Mutating a minibinder against a bacterial nucleotide-binding domain

The target was a nucleotide-binding domain containing protein from Enterobacterales.

Target sequence: TAGAVRQAAEQAGRPQGDRAVVLSGSCSQMTNLQVSAYRQLAPAQEVRIERCLQDADGYAQQLCDWVEANSHQVLAPLLFATADAQQLQAIQQQHGARRSSEAVEQLFAAVTRELKRRGWQRFIVAGGETSGVVAQSLGVTAFHIGPTISPGVPWVRDIHQSLSLALKSGNFGDQDFFRRAQTEFSHV

Starting minibinder: MEFFDYDDEEFEEALERALKRTGKGRVIMVQELSEDTYLVYYIDEDGELMMKIVPAEDLEDVIYR

Here is the predicted structure of the unmutated complex.
């Protein structure tokens, strides 16, 4: 039945592993609110565009060291490039929209590859383009669908690797999305 | 097959309707993740509900094959 299929899918796609990170590249209004709320509850580090442009790989190592140093708390650390409309406009005027976007994407790709190498298994990602980059960097393309965090955003688990993702685009989710992704599934 | 800007009721209702239609290998929902990337929800060869990430340039081949 439809209910049994959904229940079986939720079990196969339940998030796996203890090490989690939150990566936010979206600049949508809801994502800005989600970042703002989450920064009050967990360690958060802003991704600096100039550092991305100077040395993405070296900067990625420093950010991964920071993530690891800040992973001893209940809620996972956040790396965010999320900016409000005024900040985004300033970044784009100073560095170029395409150049800035590509630099941030390259940085998140490097961070993702390195955290995977260090054993991270749960990636909570905000931003459609950021989500695509993260999935590509992890080498994951097909997933079991797990429990829903928010309408349109379930946990998913790679069919081959012990990697679990929550991929949130645009204005999806409520203000507590980053926390809810973790607390509702901490006992699995 | 449906393309969504989601709210709670639309996503859940579409998923329930698609699951009741139970077609193996069938694409049941498509969600835009970014201009270049889509999430494709489908029922695989074994009847399992799955999701895959599909680049925009490949989307037509995946859903209209």
């Amino acid at each position: 039945t439809a209910g049994a299929v959904r229940q079986a899918a939720e079990q196969a796609g339940r998030p796996q592993g203890d090490r989690a990170v939150v990566l936010s590249g979206s600049c949508s209004q809801m994502t800005n609110l989600q970042v703002s709320a989450y920064r009050q509850l967990a360690p958060a580090q802003e991704v600096r565009i100039e550092r991305c442009l100077q040395d993405a790989d070296g900067y990625a190592q420093q950010l991964c060291d920071w993530v690891e140093a800040n992973s001893h708390q209940v809620l996972a650390p956040l790396l965010f490039a999320t900016a409000d409309a005024q900040q985004l406009q300033a970044i784009q005027q100073q560095h170029g929209a395409r150049r800035s976007s590509e630099a941030v994407e390259q940085l998140f790709a490097a961070v993702t590859r390195e955290l995977k190498r260090r054993g991270w298994q749960r990636f909570i990602v905000a931003g459609g383009e950021t989500s695509g980059v993260v999935a590509q960097s992890l080498g994951v393309t097909a997933f079991h669908i797990g429990p829903t965090i928010s309408p349109g955003v379930p946990w998913v688990r790679d069919i081959h690797q012990s990697l679990s993702l929550a991929l949130k685009s645009g204005n999806f989710g409520d203000q507590d999305f980053f926390r809810r992704a973790q607390t509702e599934f901490s006992h699995v | 097959m449906e393309f969504f800007d989601y709210d709670d009721e639309e996503f859940e209702e579409a998923l329930e309707r698609a699951l009741k239609r139970t077609g193996k290998g069938r694409v049941i929902m498509v969600q835009e993740l970014s201009e270049d990337t889509y999430l494709v929800y489908y029922i695989d060869e074994d009847g399992e509900l799955m999701m895959k990430i599909v680049p925009a340039e490949d989307l037509e081949d995946v859903i209209y094959r």

Nothing was tested at the bench, and all structures and effects on binding below are a model's predictions.

The first design carried the binder mutations L15Q+L39V+L49W. Leu15 and Leu39 had no lasting contact with the target, while Leu49, on the fourth strand, rested against the target's Ala9 and Ile145. The prediction put this design about level with the starting sequence, which remained the parent. Trp49 kept both contacts and added a backbone hydrogen bond to Ile145, and the other two positions still made none. The binder also shifted and lost contacts with target residues Gly128, Ala142 and Gly152, so gains and losses may have cancelled.

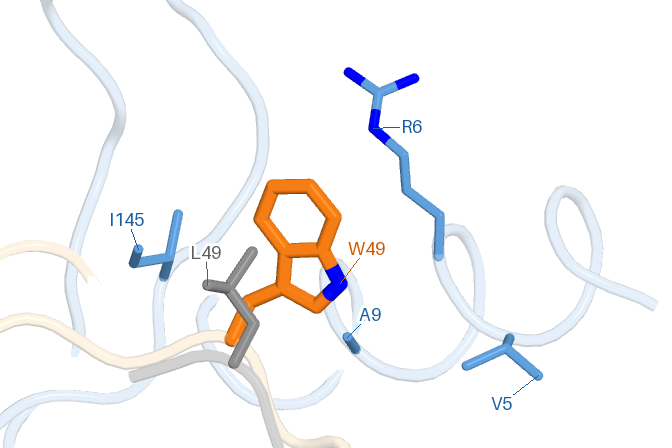
L49W near the target's Val5, Arg6, Ala9 and Ile145, with the old side chain gray, the new one orange and target residues blue. These views use one predicted model apiece and draw its polar contacts as dashes; some don't hold up in repeat predictions, and the text doesn't count them.

Next came E12D+Q31E+L33R. Binder Glu12, on the first helix, formed a salt bridge with target Arg6. On the second strand, Gln31 grazed the target's Gly152 and Phe172, and Leu33 lay against its Gly128 and Ser131. This design came out far behind in the prediction and could not be placed reliably on the target. Burying arginine's charge against such small residues could be costly, but the shorter acid at 12 or the new charge at 31 might also have been responsible.

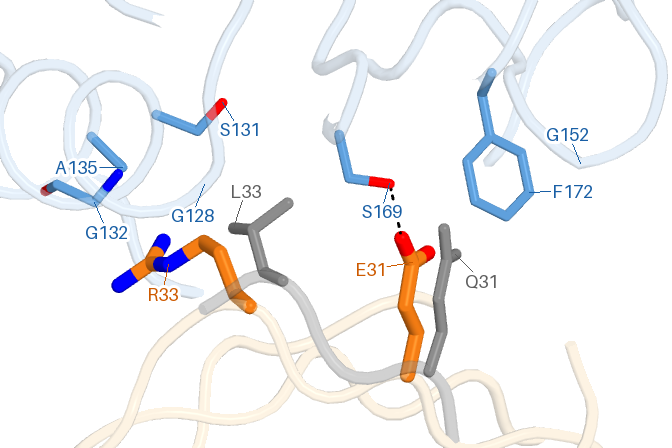
L33R and Q31E with target residues including Gly128, Ser131, Gly152 and Phe172.

I53T altered a fourth-strand residue that made a backbone hydrogen bond with target Thr141 and leaned its side chain on target Phe143. The result was expected to be a much weaker binder, and its position on the target was uncertain. Threonine suits a strand and offers the same backbone groups, so the likelier cause was a smaller, more polar side chain beside the phenylalanine ring.

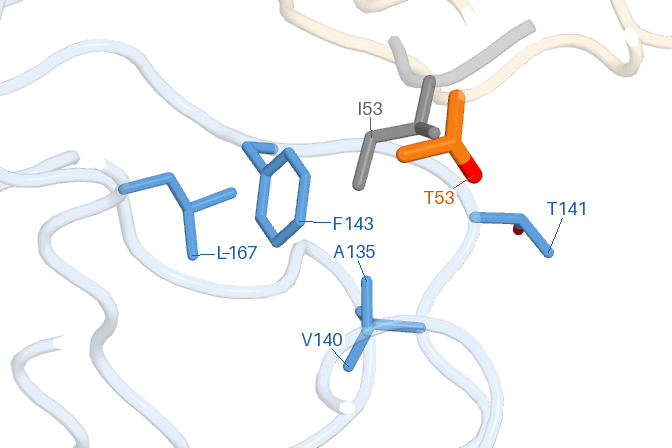
I53T among the target's Ala135, Val140, Thr141, Phe143 and Leu167.

In L15V+L33E+L39M, only Leu33 had been in steady contact with the target, at Gly128 and Ser131. The design fell far behind the parent in the prediction, with no dependable bound arrangement. Both designs with a charge at 33 had now fared badly, which suggested a preference for a nonpolar side chain there. Neither tested it alone, however, and the mutations at 15 and 39 could have disturbed the binder's own fold.

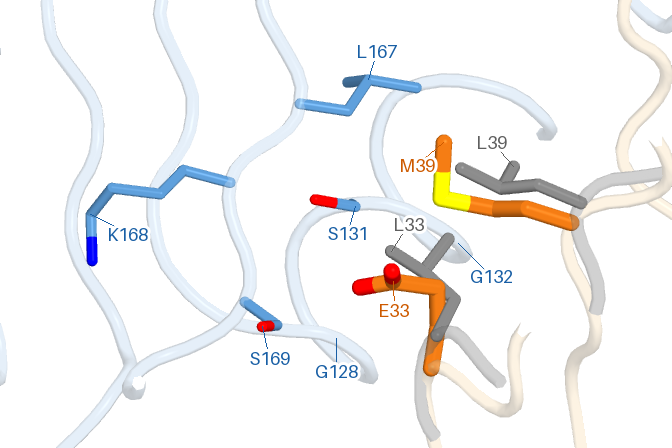
L33E and L39M with target residues including Gly128, Ser131, Gly132 and Leu167.

M50A trimmed the fourth-strand methionine that lay against target His144. A much weaker binder was predicted, and the model found no convincing way to dock it. Alanine probably could not cover the histidine ring as the long methionine had, and it is also a poorer strand former.

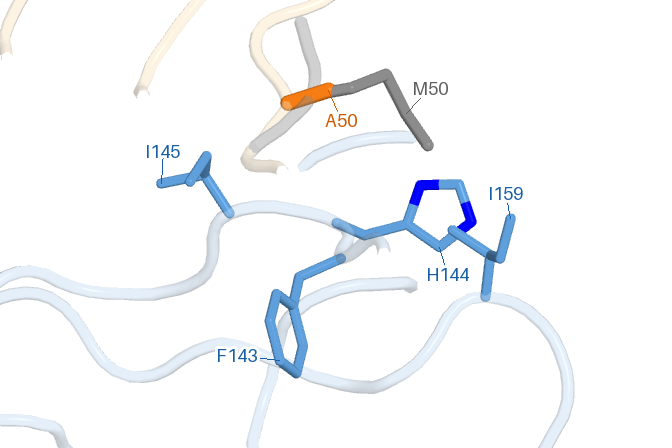
M50A beside the target's Phe143, His144, Ile145 and Ile159.

L49I replaced the leucine touching the target's Ala9 and Ile145 with its isomer. This design came out behind in the prediction, and its placement was unreliable. Since the much larger tryptophan had been accommodated here, shape seemed to matter more than volume. Isoleucine branches right beside the backbone, whereas leucine and tryptophan carry their bulk farther out.

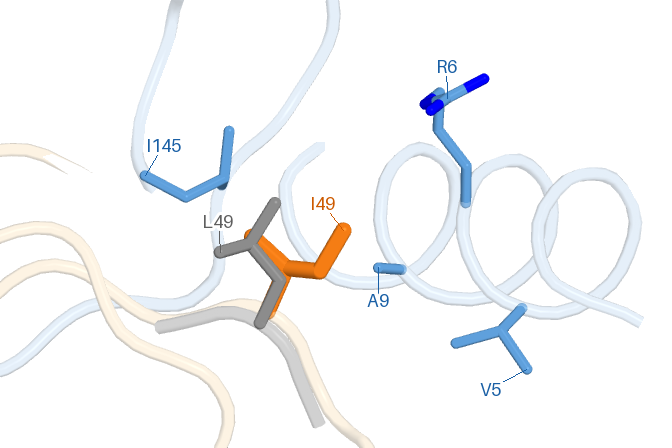
L49I facing the target's Val5, Arg6, Ala9 and Ile145.

With M50H, the binder's methionine against target His144 became a histidine itself. The prediction left it far behind the parent, without a trustworthy complex. Histidine retains much of the bulk but is rigid and polar. Taken with the alanine result, this suggested that the site favored a long, flexible, nonpolar chain.

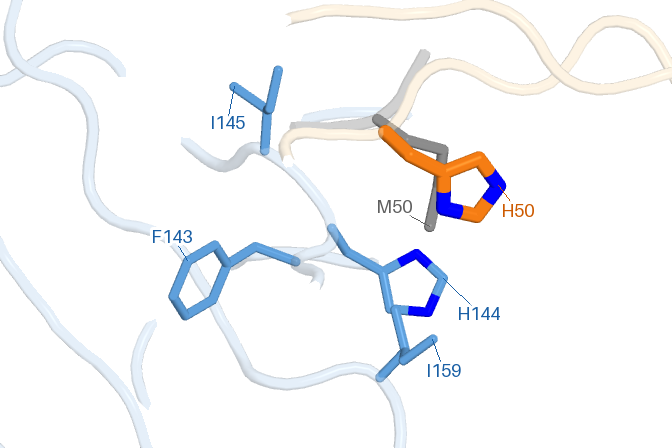
M50H next to the target's Phe143, His144, Ile145 and Ile159.

M51W changed the neighboring methionine, which shared a backbone hydrogen bond with target Phe143 and nestled among Phe143, Ile145 and Val156. The design was expected to bind far more weakly, and no bound position could be assigned with confidence. Methionine can bend to fit a hydrophobic hollow. A rigid indole was probably too large, and may have pushed the paired binder and target strands apart.

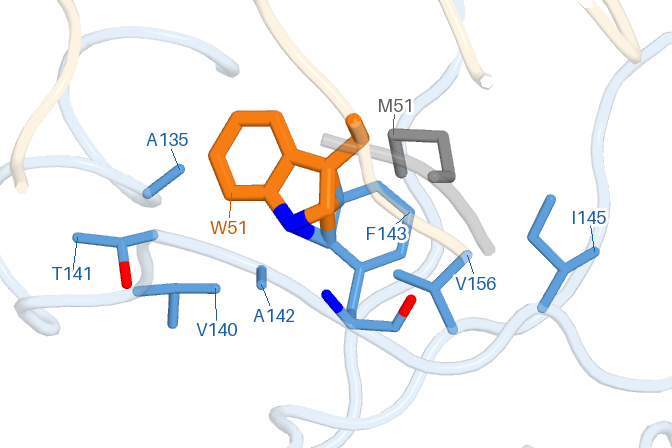
M51W with target residues including Phe143, Ile145 and Val156.

Y6D put an acid in place of a binder loop tyrosine that rested on the target's Gly152 and Phe172. It came out ahead in the prediction and became the new parent. Asp6 only brushed target Pro151, but the binder's Phe4 and Gln31 now met Gly152, and its Phe11 reached target Pro154. Removing the bulky ring may have let these other residues settle against the target, so the benefit appeared to be indirect.

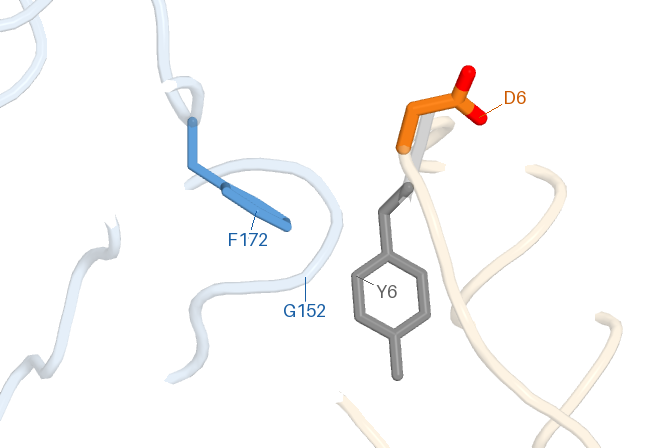
Y6D near the target's Gly152 and Phe172.

D7R+D36S+T37F was built on the Y6D parent. Binder Asp7 had a faint contact with target Pro151, and neither Asp36, in a loop, nor Thr37, on the third strand, touched the target steadily. The predicted binding was essentially unchanged, and the parent was kept. Ser36 hydrogen-bonded to target Glu129, Phe37 lay on the target helix at Gly132 and Gln136, and Arg7 made no lasting contact. Meanwhile the binder moved, drawing its Phe4 and Phe11 away from the target's Gly152 and Pro154 region, which perhaps offset the new interactions.

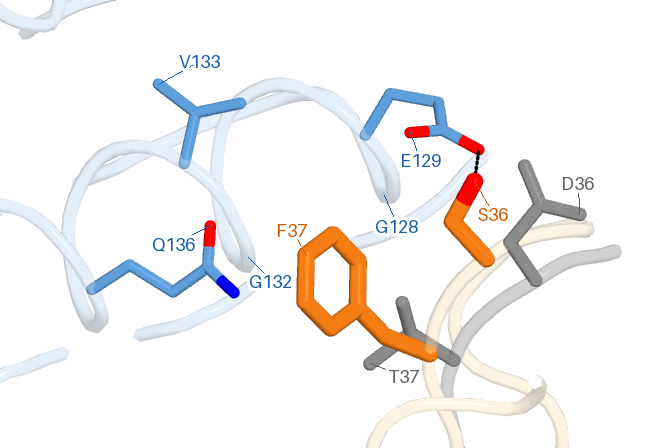
T37F and D36S beside the target's Gly128, Glu129, Gly132, Val133 and Gln136.

The following design had D36S alone, at the loop aspartate that lacked a steady target partner. It finished roughly even with the parent in the prediction and was not carried forward. Ser36 just reached target Glu129, and binder Leu15 gained a contact with target Ala2. Binder Phe11 lost the target's Gly152 and Pro154, and binder Glu12 lost a hydrogen bond to target Thr148. Removing an acid near a glutamate can relieve repulsion, but no net benefit appeared here.

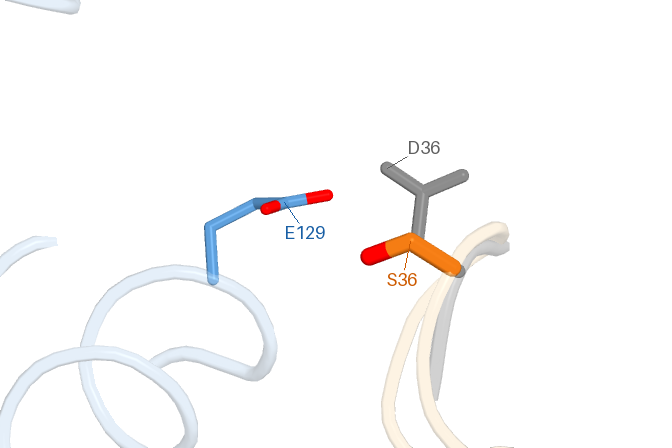
D36S and the target's Glu129.

T37F+Y41W+I43Y placed three aromatic side chains on the binder's third strand. Of the old residues, only Tyr41 had a regular target contact, with Ile145. This design was expected to be a stronger binder, and it took over as the parent with Y6D retained. Phe37 covered the target's Glu129, Gly132 and Gln136, Trp41 spanned its Ile145 and Pro154, and Tyr43 made no steady contact. As the binder shifted, its Glu12 met target Pro151, its Asp36 met Glu129, and its Glu48 hydrogen-bonded to His144. It gave up the contacts from Phe4 to Gly152, Phe11 to Pro154 and Glu12 to Thr148.

Glycine leaves room on a helix for a flat ring, and proline makes a good partner for an indole, so broader nonpolar coverage was a plausible explanation. No single mutation could take the credit, especially as T37F had also appeared in a design with no net gain.

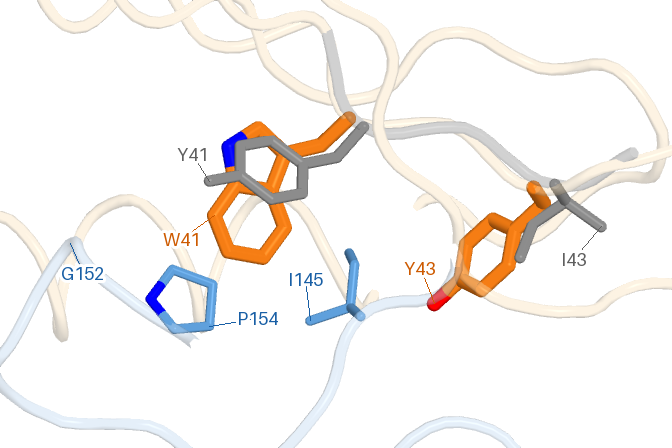
Y41W and I43Y with the target's Ile145, Gly152 and Pro154.

E48K reversed the charge of the fourth-strand glutamate that hydrogen-bonded to target His144. The prediction placed it behind the new parent. Lys48 still bonded to His144 and also touched target Ala9, but the binder moved and lost three contacts: its Phe11 with target Gly152, Glu12 with Pro151, and Met51 with Pro154. The cost may have come from loosening the grip on this proline-rich stretch.

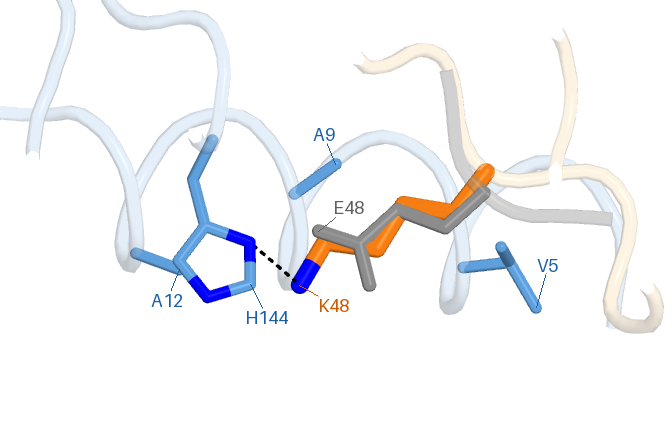
E48K near the target's Val5, Ala9, Ala12 and His144.

E16D shortened an acid on the binder's first helix. Glu16 had formed a salt bridge with target Arg6 in the starting design, but had no steady partner in the current parent. A weaker binder was predicted. Asp16 had no steady partner either, so contacts did not explain the result, though aspartate's lower helix propensity might have mattered.

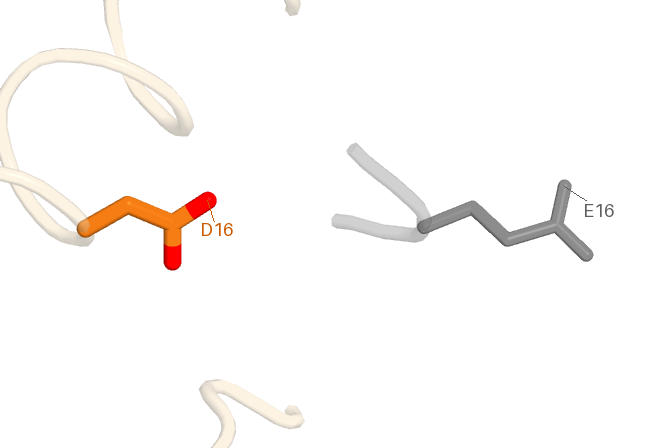
E16D, with the old binder overlaid on the new pose and no target residue near enough to draw.

K20E reversed a charge farther along that helix, where Lys20 had no lasting target contact. This design came out behind the parent in the prediction. Glu20 likewise made none, yet the binder shifted and lost the same three contacts as with E48K. The cause was unclear, although another acid on an already acidic helix could have unsettled it.

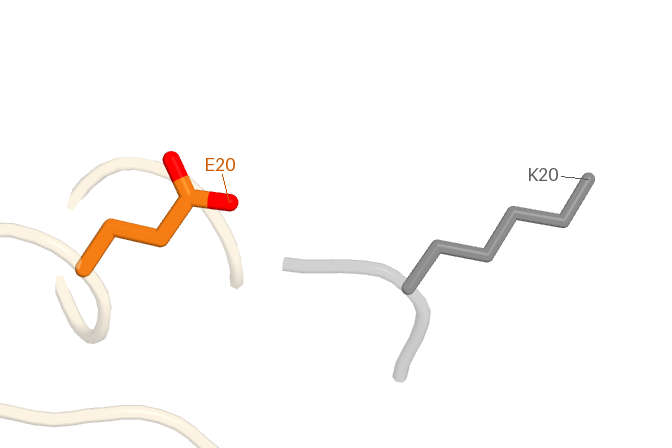
K20E, with the old binder superimposed on the new pose and no target residue within drawing range.

F4I+F11Y+M51Q changed three hydrophobic binder residues. Phe4 skimmed target Phe172, and Phe11 sat against target Pro151 and Gly152. Met51 touched the target's Ile145, Pro154 and Val156 while bonding to Phe143 through its backbone. The design was expected to be a weaker binder. Neither Ile4 nor Tyr11 held a target contact, and Gln51 kept only the backbone bond and Ile145. In the shifted complex, binder Glu48 gained target Ala9 and binder Glu12 lost Pro151. A polar amide probably suited the hydrophobic hollow poorly, but the losses at 4 and 11 could have counted as much.

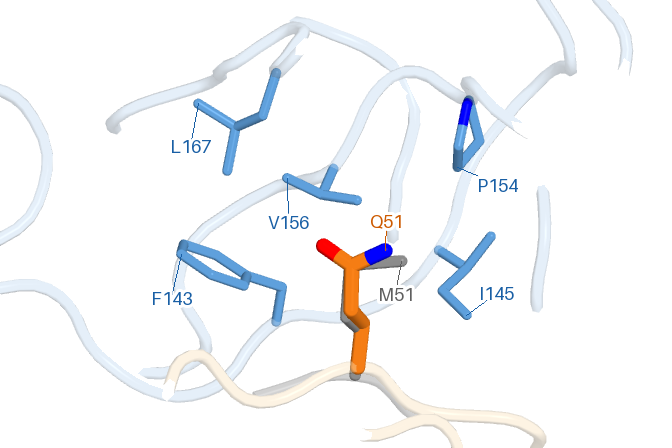
M51Q among the target's Phe143, Ile145, Pro154, Val156 and Leu167.

D7R+K20E+E48K combined three charge reversals. Binder Asp7 lightly touched target Phe172, Lys20 had no steady partner, and Glu48 bonded to target His144. In the prediction, the combination trailed the parent. Lys48 kept the hydrogen bond, Arg7 and Glu20 made no steady contact, and binder Ile53 gained target Leu167. The binder again shifted and lost the three contacts with target Pro151, Gly152 and Pro154. This matched K20E and E48K individually, leaving the role of D7R unresolved.

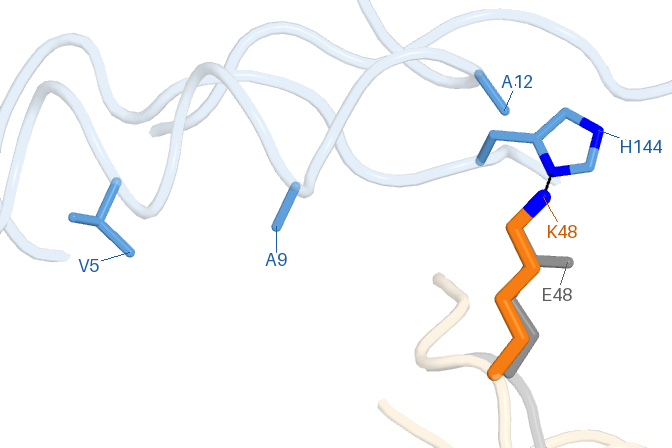
E48K in the triple mutant, with the target's Val5, Ala9, Ala12 and His144.

The best design overall was Y6D+T37F+Y41W+I43Y. It came out far ahead of the starting sequence in the prediction, and its interface was modelled with confidence.

Final minibinder: MEFFDDDDEEFEEALERALKRTGKGRVIMVQELSEDFYLVWYYDEDGELMMKIVPAEDLEDVIYR

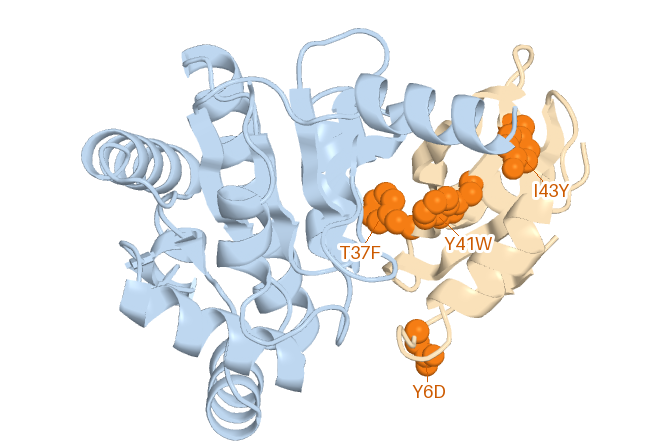
The whole final complex, with the target pale blue, the binder pale orange and side chains that differ from the start as orange spheres.

For this target, the predictions favored a binder strand paired with the target's Thr141 to Ile145 through backbone hydrogen bonds from binder positions 51 and 53. Along that strand they favored leucine at 49 against Ile145, with tryptophan apparently tolerated, and methionine at 50 over His144. They also favored methionine at 51 among Ile145, Pro154 and Val156, isoleucine at 53 against Phe143, and glutamate over lysine at 48.

Around this core, the best predicted interface placed binder Leu33 on target Gly128, Phe37 over Gly132 and Trp41 across Ile145 and Pro154. Binder Phe11, Glu12 and Gln31 held the target's Pro151 and Gly152, and Ser34 hydrogen-bonded to its Glu129. These preferences were less certain because the positions were changed only in groups or not at all. At binder position 6, the small aspartate was preferred to tyrosine.

The predictions argued against isoleucine at binder position 49, small or polar replacements at 50 and 53, and a bulky ring at 51. More tentatively, they disfavored a polar residue at 51 or a charge at 33. They also favored keeping Glu16 and Lys20 on the binder's helix, even though neither held a steady target contact in the final complex.